A binder for this site on methionyl-tRNA formyltransferase, from an unclassified Candidatus Peregrinibacteria bacterium, faces a mixed chemical problem. Leucine, isoleucine and proline side chains lie among glutamates and arginines, so it must cover greasy surface without stranding nearby charges. Nothing here is measured in a lab: every structure and every effect comes from computer prediction.

Target sequence: MKIIFFGTPEFSVPALEALALIPSVEIVKVITQPDKKIGRKQVLTPPAIKVAAERLNLKTAQPSSKKELEKELEGEDVDFFIVIAYGMVLSKTILSIPDKGSINIHASLLPKYRGASPIQEALLNGDNETGVSIMKIDEKLDHGPVYTLKRVMIEESDTIESLTNKLSIEGARLLPPILKDIYEESLRPIAQKESTATHCRKIKKTDGEIDFNKSAEEIFNMIRAYTPWPSVFTTFNDKKLKILEAKFENEESGKEPGTFYIEEKTLKIATKSGTLVPTKLQPEGKNQMTDKDFMNSNKNLLET

Starting minibinder, 65 residues: YTPNFDPVLIDVTVYYKELLVADPNISKEELYSKIREKLEEEIKERGITKEDAEDILKRIKMLHQ

This is the structural model for those sequences.
Amino acid sequence: MKIIFFGTPEFSVPALEALALIPSVEIVKVITQPDKKIGRKQVLTPPAIKVAAERLNLKTAQPSSKKELEKELEGEDVDFFIVIAYGMVLSKTILSIPDKGSINIHASLLPKYRGASPIQEALLNGDNETGVSIMKIDEKLDHGPVYTLKRVMIEESDTIESLTNKLSIEGARLLPPILKDIYEESLRPIAQKESTATHCRKIKKTDGEIDFNKSAEEIFNMIRAYTPWPSVFTTFNDKKLKILEAKFENEESGKEPGTFYIEEKTLKIATKSGTLVPTKLQPEGKNQMTDKDFMNSNKNLLET
Amino acid sequence: YTPNFDPVLIDVTVYYKELLVADPNISKEELYSKIREKLEEEIKERGITKEDAEDILKRIKMLHQ
Repeated sequence: MKIIFFGTPEFSVPALEALALIPSVEIVKVITQPDKKIGRKQVLTPPAIKVAAERLNLKTAQPSSKKELEKELEGEDVDFFIVIAYGMVLSKTILSIPDKGSINIHASLLPKYRGASPIQEALLNGDNETGVSIMKIDEKLDHGPVYTLKRVMIEESDTIESLTNKLSIEGARLLPPILKDIYEESLRPIAQKESTATHCRKIKKTDGEIDFNKSAEEIFNMIRAYTPWPSVFTTFNDKKLKILEAKFENEESGKEPGTFYIEEKTLKIATKSGTLVPTKLQPEGKNQMTDKDFMNSNKNLLET
Repeated sequence: YTPNFDPVLIDVTVYYKELLVADPNISKEELYSKIREKLEEEIKERGITKEDAEDILKRIKMLHQ
């Protein structure tokens, strides 16, 4: 079978790698977003899928507009488009180019969490499970019929990084046999039940601001969903403070929500319900530090 | 290739990725030893040939570099 693969972030890499190793699969090209300046130093950085595709000796293209994309696909005769976290909306005309359709791996148990940030949404909501769904793409966002799904447990120790890794690996396990079944016309997708659909929106930088009138558990879930980006932050001593890692306790502090204090040599923050226990922090303009280092640097403010 | 080549290849590729997640600093020697051990099990359980197992190992080595 012949495919064109569309992807950009690390999430798309395991599926590309799995397909590239299968002798009966021909990857005609890998289409990705342009290189971007990333990080504090603004280093021009290729997409993770481009690095993986070059390592696999696959042809790559990086169209920066819908017109450039259409030109790149002109005259292509392939069985599938495989589209995983590409980052550009594909027109109905483009989606119809492949003979057998355009296939997506979505990082949720569809119809739950349609949209841009399904992995973060599952963490934010404190879900005990999530999964991957393999679906046929139509012109509506994450609306198309589903071929199959696979459930994945969410552990308390999971972060956006670890859960993204888990889900990408399960997608890589599931996709190749599903494509074979679709190619042989032995598997048909099932329409999603619209009445049970939920949506998640694109995350923005300001979403990381802590509201200490939430429970400690809710803030803990926010930290594991939003670290490293957009980060989870508050104001401490009139400066921005990122909380990079934390635990939580169910026991009440008796203090006003947002109060930083030391109890039994442990840094704690009062919340509406329970207590947040930061273990790694980053004050504005400084390197990340442990809770112990933070307490030592701020004794005057914390020991009242 | 035997009928179980693709299913075994997929499972071993996933196993490889899981090994990297569990130990990001795993040496190539230990990694490939674990992959060989898995492939010996697949020879017994799913009847892939030794030639297919070596082909799978070669593909994993190419992927890891």

The binder uses mainly its first and third helices. Its Leu9, Ile10 and Val14 meet nonpolar surface, its Asp11 and Glu18 pair with target Arg173, and its Arg59 hydrogen-bonds to the backbone of target Leu21. Each candidate is built from, and compared with, the best design so far, called the baseline. Changes always refer to binder positions.

## Candidate 1: position 62

Binder Met62, in helix 3, only grazes target Leu21. What does M62R do?

Prediction: The modelled interaction gets weaker, and the baseline stays. The complex has no reliable placement, so the arginine's contacts are unknown. A charge beside leucine could be costly in this setting, but that is a guess.

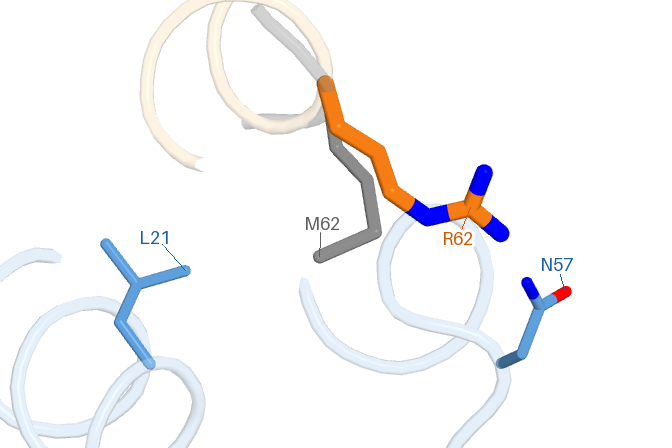
M62R near target Leu21 and Asn57, with the old side chain gray, the new one orange and target residues blue. In every panel, a dashed line is a polar contact in that particular model; a bond that most other predictions lack is treated as absent in the text.

## Candidate 2: position 14

Binder Val14, in helix 1, rests against target Ile169 and Arg173. How does the aromatic ring of V14Y fare?

Prediction: Tyrosine weakens the modelled interaction and is dropped. No dependable binding arrangement emerges. The ring may be too large for the space that valine fills.

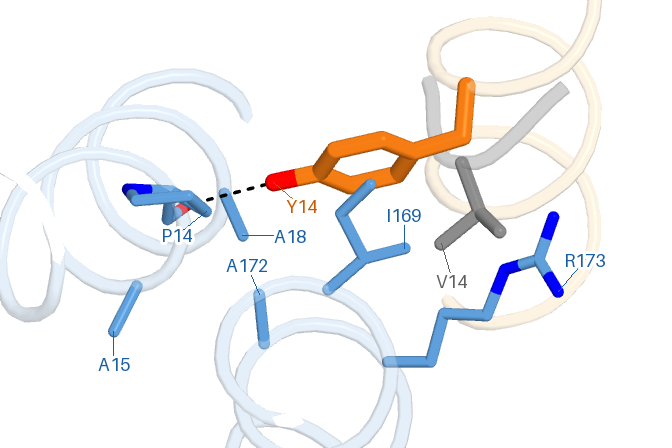
V14Y with nearby target residues, including Ile169, Ala172 and Arg173.

## Candidate 3: position 6

Binder Asp6, in helix 1, brushes the target loop of Ile22, Pro23 and Ser24. What follows from D6Y?

Prediction: The result is a weaker modelled interaction, so aspartate stays. The binder's position becomes uncertain. Perhaps the loop cannot accommodate a rigid ring, or the acidic group is missed.

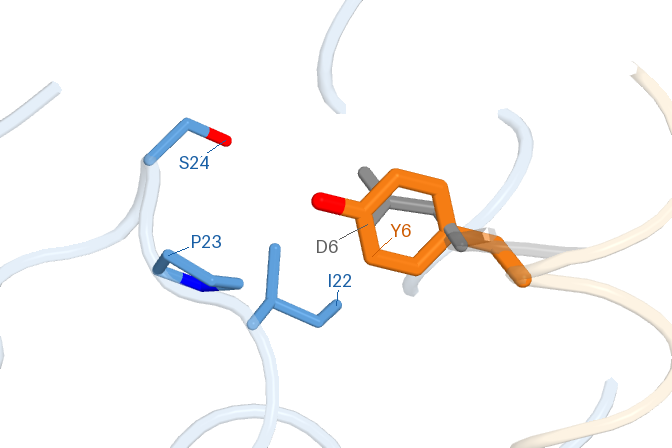
D6Y beside target Ile22, Pro23 and Ser24.

## Candidate 4: positions 9 and 62

Binder Leu9, in helix 1, lies against target Leu21 and Ile22, while binder Met62 skims Leu21. What happens with L9Y+M62W?

Prediction: With both rings present the modelled interaction is weaker, and neither is kept. The complex cannot be placed with confidence. Crowding around target Leu21 is plausible, though either change could be responsible.

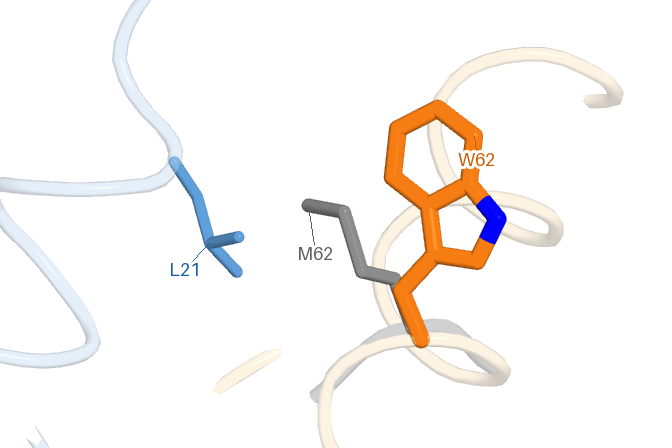
M62W near target Leu21, with the variant overlaid on the baseline pose.

## Candidate 5: position 65

Binder Gln65, at the end of the chain, makes glancing contact with target Arg55. What is the effect of Q65W?

Prediction: The modelled interaction gets much stronger, and Q65W enters the baseline. Tryptophan itself finds no consistent partner on the target, although binder Leu63 now reaches target Leu21. The ring may help settle the end of helix 3, but the contacts do not explain so large a gain.

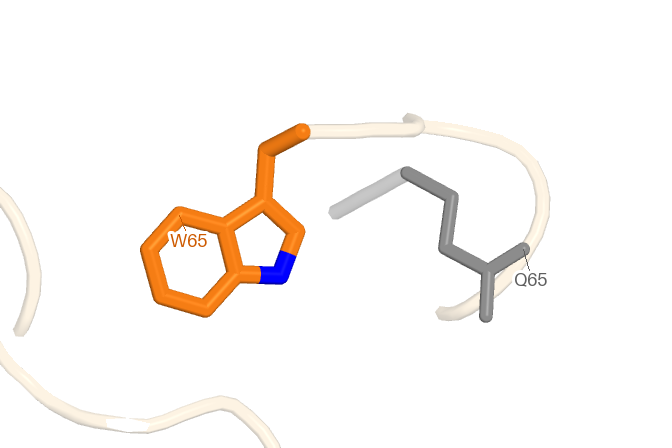
Q65W, with no target residue close enough to be drawn.

## Candidate 6: position 14

Binder Val14 still sits against target Ile169 and Arg173. How does the polar side chain of V14Q compare?

Prediction: Glutamine makes the modelled interaction much weaker, and valine remains. No trustworthy pose is found. Tyrosine and glutamine are both longer than valine and carry polar groups, which suggests that this spot suits a compact, nonpolar residue.

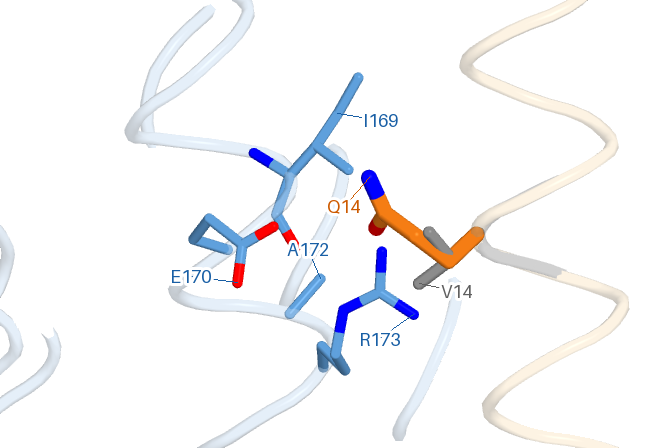
V14Q overlaid on the baseline pose, near target Ile169, Glu170, Ala172 and Arg173.

## Candidate 7: positions 5 and 10

In helix 1, binder Phe5 covers target Pro23, and binder Ile10 nestles among target Ile22, Arg173 and Pro176. What comes of F5V+I10M?

Prediction: The modelled interaction weakens sharply, so the pair is discarded. The binder has no well-defined placement. Valine offers less surface than phenylalanine, and methionine is more flexible than isoleucine. Either could loosen the fit, even though both positions stay hydrophobic.

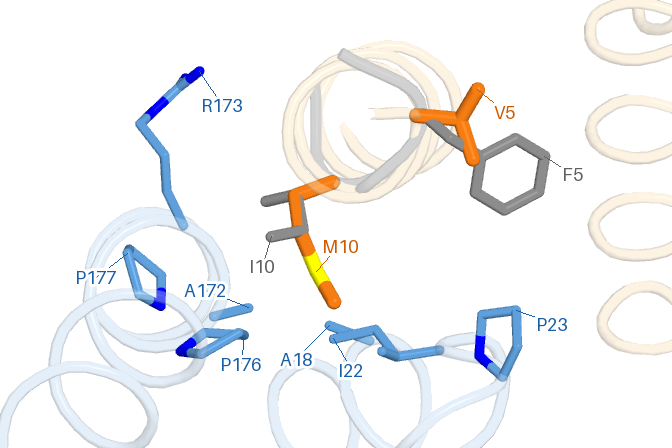
F5V+I10M overlaid on the baseline pose, with target residues including Ile22, Pro23, Arg173 and Pro176.

## Candidate 8: positions 6 and 62

Binder Asp6 lightly touches target Ile22, Pro23 and Ser24, and binder Met62 now grazes target Leu21, Arg55 and Leu56. Where does D6E+M62R lead?

Prediction: Together they strengthen the modelled interaction, and both join the baseline. Binder Glu6 leans on target Ile22 and hydrogen-bonds to Ser24, while binder Arg62 lies against target Leu21. Glutamate's extra carbon probably supplies the reach that aspartate lacks, without tyrosine's bulk.

M62R alone was unfavorable in candidate 1, which makes D6E a tempting explanation. However, D6E is never tested alone and Trp65 has since arrived, so the credit stays with the pair.

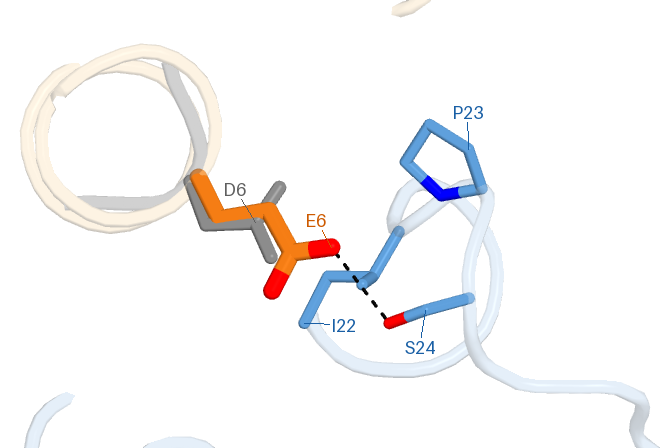
D6E beside target Ile22, Pro23 and Ser24.

## Candidate 9: position 17

Binder Lys17, in helix 1, lies along target Glu17 and Ile169 and forms a salt bridge with that glutamate. How does K17F turn out?

Prediction: A weaker modelled interaction leaves lysine in place. The phenylalanine touches target Pro14, Glu17 and Ile169, and binder Ile10 gains contact with target Pro177. The salt bridge is gone, however, and the added nonpolar contact apparently cannot make up for it.

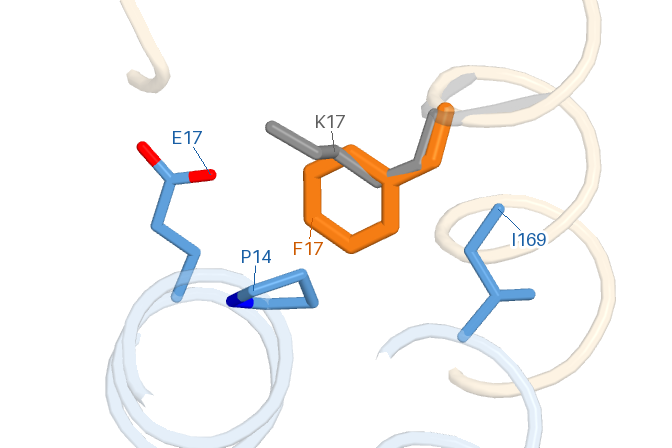
K17F among target Pro14, Glu17 and Ile169.

## Candidate 10: position 60

Binder Ile60, in helix 3, has only marginal contact with target Leu21. What does trimming it by a carbon with I60V do?

Prediction: The modelled interaction is essentially unchanged, and the baseline keeps isoleucine. Valine is just as marginal, and binder Thr13 picks up contact with target Leu21. The missing carbon seems to matter little to the interface.

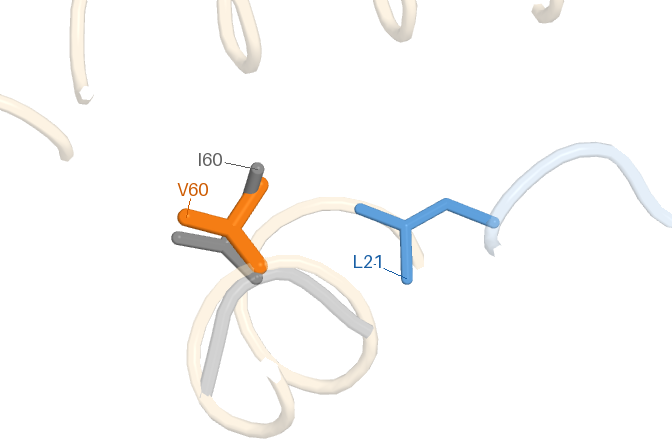
I60V near target Leu21.

## Candidate 11: positions 18 and 59

Binder Glu18, in helix 1, touches target Ile169 and pairs with Arg173, but also sits near the like charge of Glu170. Binder Arg59, in helix 3, rests on target Leu21 and Pro23 and hydrogen-bonds to the Leu21 backbone. What is the outcome of E18I+R59L?

Prediction: The modelled interaction becomes far weaker, and both charged residues stay. No credible arrangement of the complex appears. The new side chains can form neither the salt bridge nor the hydrogen bond, which probably outweighs any relief from repulsion. The two losses cannot be separated here.

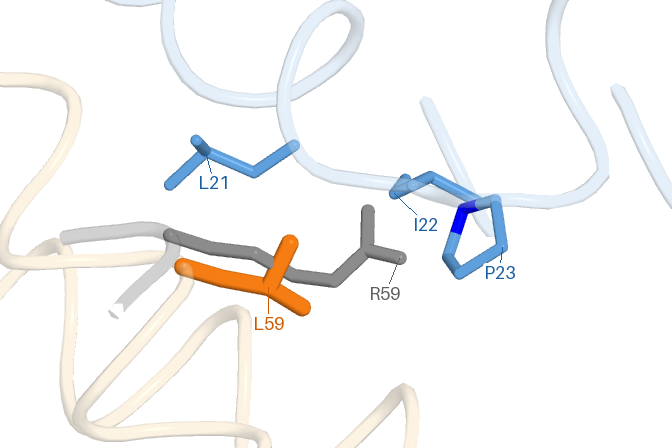
R59L beside target Leu21, Ile22 and Pro23.

## Candidate 12: position 65

In the current baseline, binder Trp65 just brushes target Arg55. What happens when W65Q restores the starting residue?

Prediction: Going back weakens the modelled interaction, so tryptophan is retained. Glutamine does lie against target Arg55 and hydrogen-bonds to its backbone, but binder Arg59 loses contact with target Pro23. As in candidate 5, tryptophan may act indirectly, through the seating of helix 3. A new hydrogen bond does not guarantee a better design.

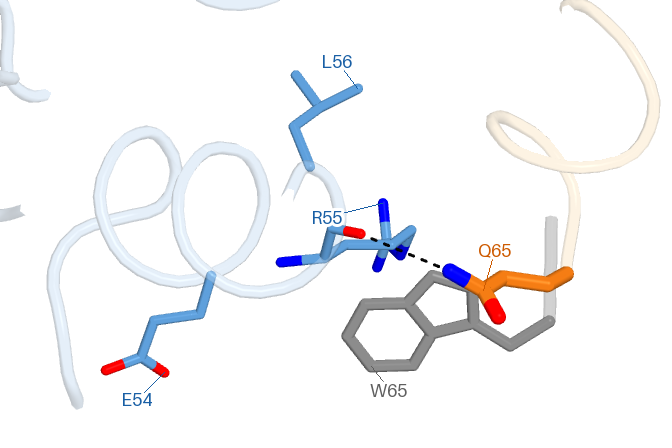
W65Q near target Glu54, Arg55 and Leu56.

## Candidate 13: position 63

Binder Leu63, in helix 3, fits against target Glu17 and Leu21. How does the larger hydrophobe of L63F perform?

Prediction: The modelled interaction is much weaker with phenylalanine, and the change is dropped. The binder's location is left in doubt. A broad, flat ring probably fits poorly where branched leucine sits.

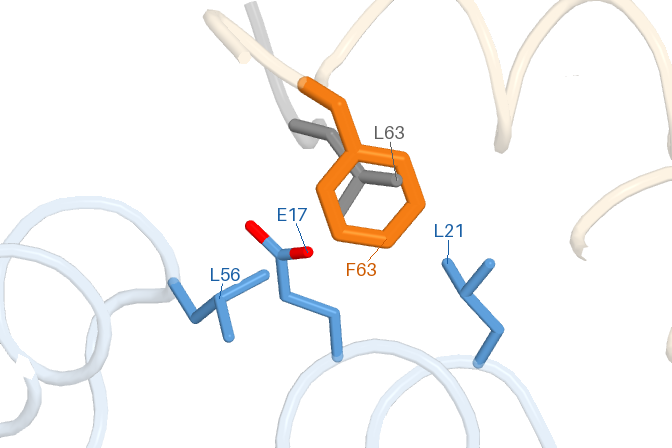
L63F among target Glu17, Leu21 and Leu56.

## Candidate 14: position 17

Binder Lys17 contacts target Ile169 and makes its salt bridge with target Glu17. What does K17R bring?

Prediction: Arginine gives a stronger modelled interaction and becomes part of the baseline. It keeps the salt bridge and the Ile169 contact, and also reaches target Pro14. Binder Thr13 now meets target Glu17, binder Val14 meets target Ala172, and binder Glu18 is no longer close to target Glu170. Arginine's flat, charged tip likely combines the coverage that phenylalanine offered with the charge that phenylalanine lacked.

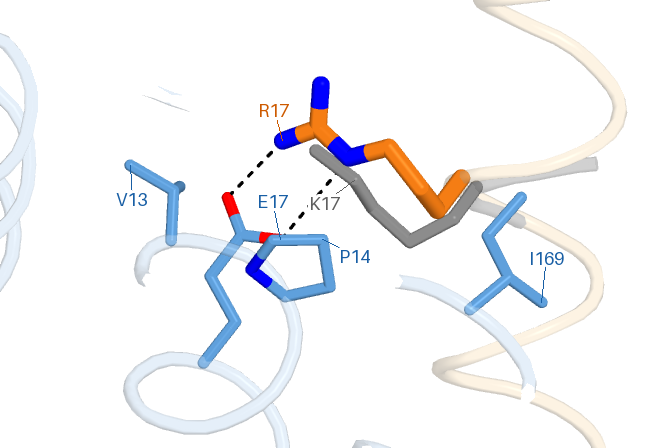
K17R with target Val13, Pro14, Glu17 and Ile169.

## Candidate 15: positions 17 and 65

Binder Arg17 touches target Pro14 and Ile169 and pairs with target Glu17, while binder Trp65 now rests on target Arg55. What results from R17F+W65Q?

Prediction: This combination makes the modelled interaction weaker, and the baseline holds. Phenylalanine contacts target Pro14, Glu17 and Ile169 with no salt bridge, and glutamine only skims Arg55. Binder Val14 trades target Ala172 for Ile169, while binder Thr13 and Arg59 lose their packing against target Glu17 and Leu21, respectively. Both replacements were unfavorable separately, so both may contribute.

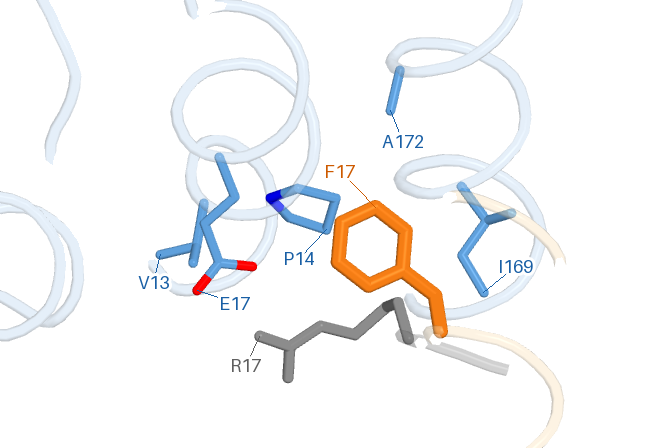
R17F with target residues including Pro14, Glu17 and Ile169.

## Candidate 16: position 64

Binder His64, in the tail after helix 3, has no lasting contact with the target. What does H64S do?

Prediction: The modelled interaction stays about level, and histidine is kept. Serine grazes target Arg55, while binder Trp65 no longer rests on that residue. These shifts may offset each other or simply matter little.

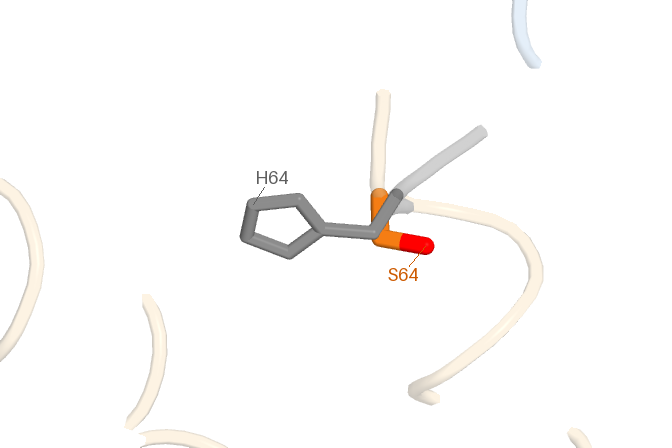
H64S, with no target residue near enough to be drawn.

## Candidate 17: position 2

Binder Thr2, in the loop before helix 1, has no regular partner on the target. What is the effect of T2S?

Prediction: No appreciable change appears in the modelled interaction, so threonine stays. Serine has no regular partner either, as might be expected for a conservative swap outside the contact surface.

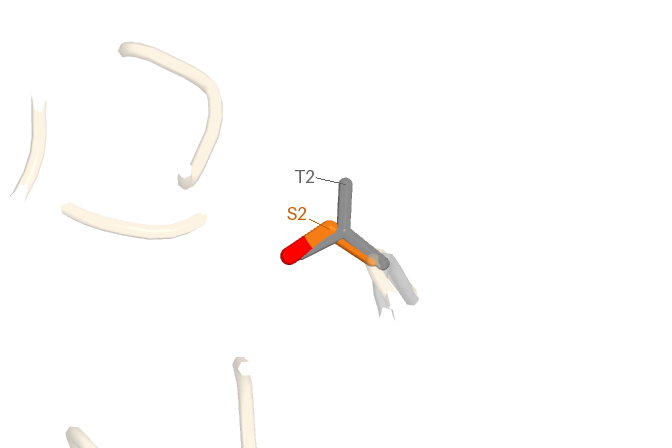
T2S, with no target residue close enough to be drawn.

## What this target wants

The best design is candidate 14, carrying D6E+K17R+M62R+Q65W. Its modelled interaction is much stronger than that of the starting design, and its interface is predicted with confidence.

Final sequence: YTPNFEPVLIDVTVYYRELLVADPNISKEELYSKIREKLEEEIKERGITKEDAEDILKRIKRLHW

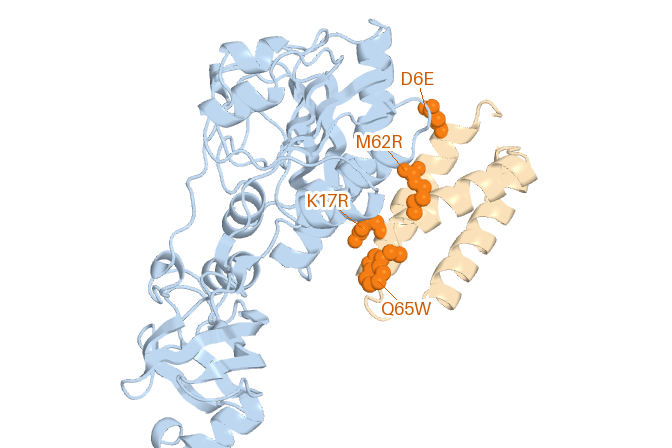
The whole final complex, with the target pale blue, the binder pale orange and side chains that differ from the start shown as orange spheres.

The predictions favor closely fitted nonpolar side chains at the center. Binder Val14 suits the surface at target Ala172 and Arg173, and binder Leu63 suits target Glu17, Leu21 and Leu56. Binder Phe5, Leu9 and Ile10 cover target Leu21, Ile22, Pro23 and Pro176, although they are only changed in paired trials.

Around that center, the predictions favor polar groups that reach a partner. Binder position 17 does best with arginine, which pairs with target Glu17 while covering Pro14 and Ile169. Binder Asp11 and Glu18 pair with target Arg173, Arg59 bonds to the backbone of target Leu21, and Glu6 reaches target Ser24, though none of these is changed in isolation. Glu6 and Arg62 are supported as a pair. At binder position 65, tryptophan is preferred to glutamine for reasons the contacts leave unclear, while positions 2, 60 and 64 tolerate the smaller residues tried.

The predictions argue against aromatic rings at binder positions 6, 14, 17 and 63, against glutamine at 14, and against trading charged residues that have partners for purely hydrophobic ones.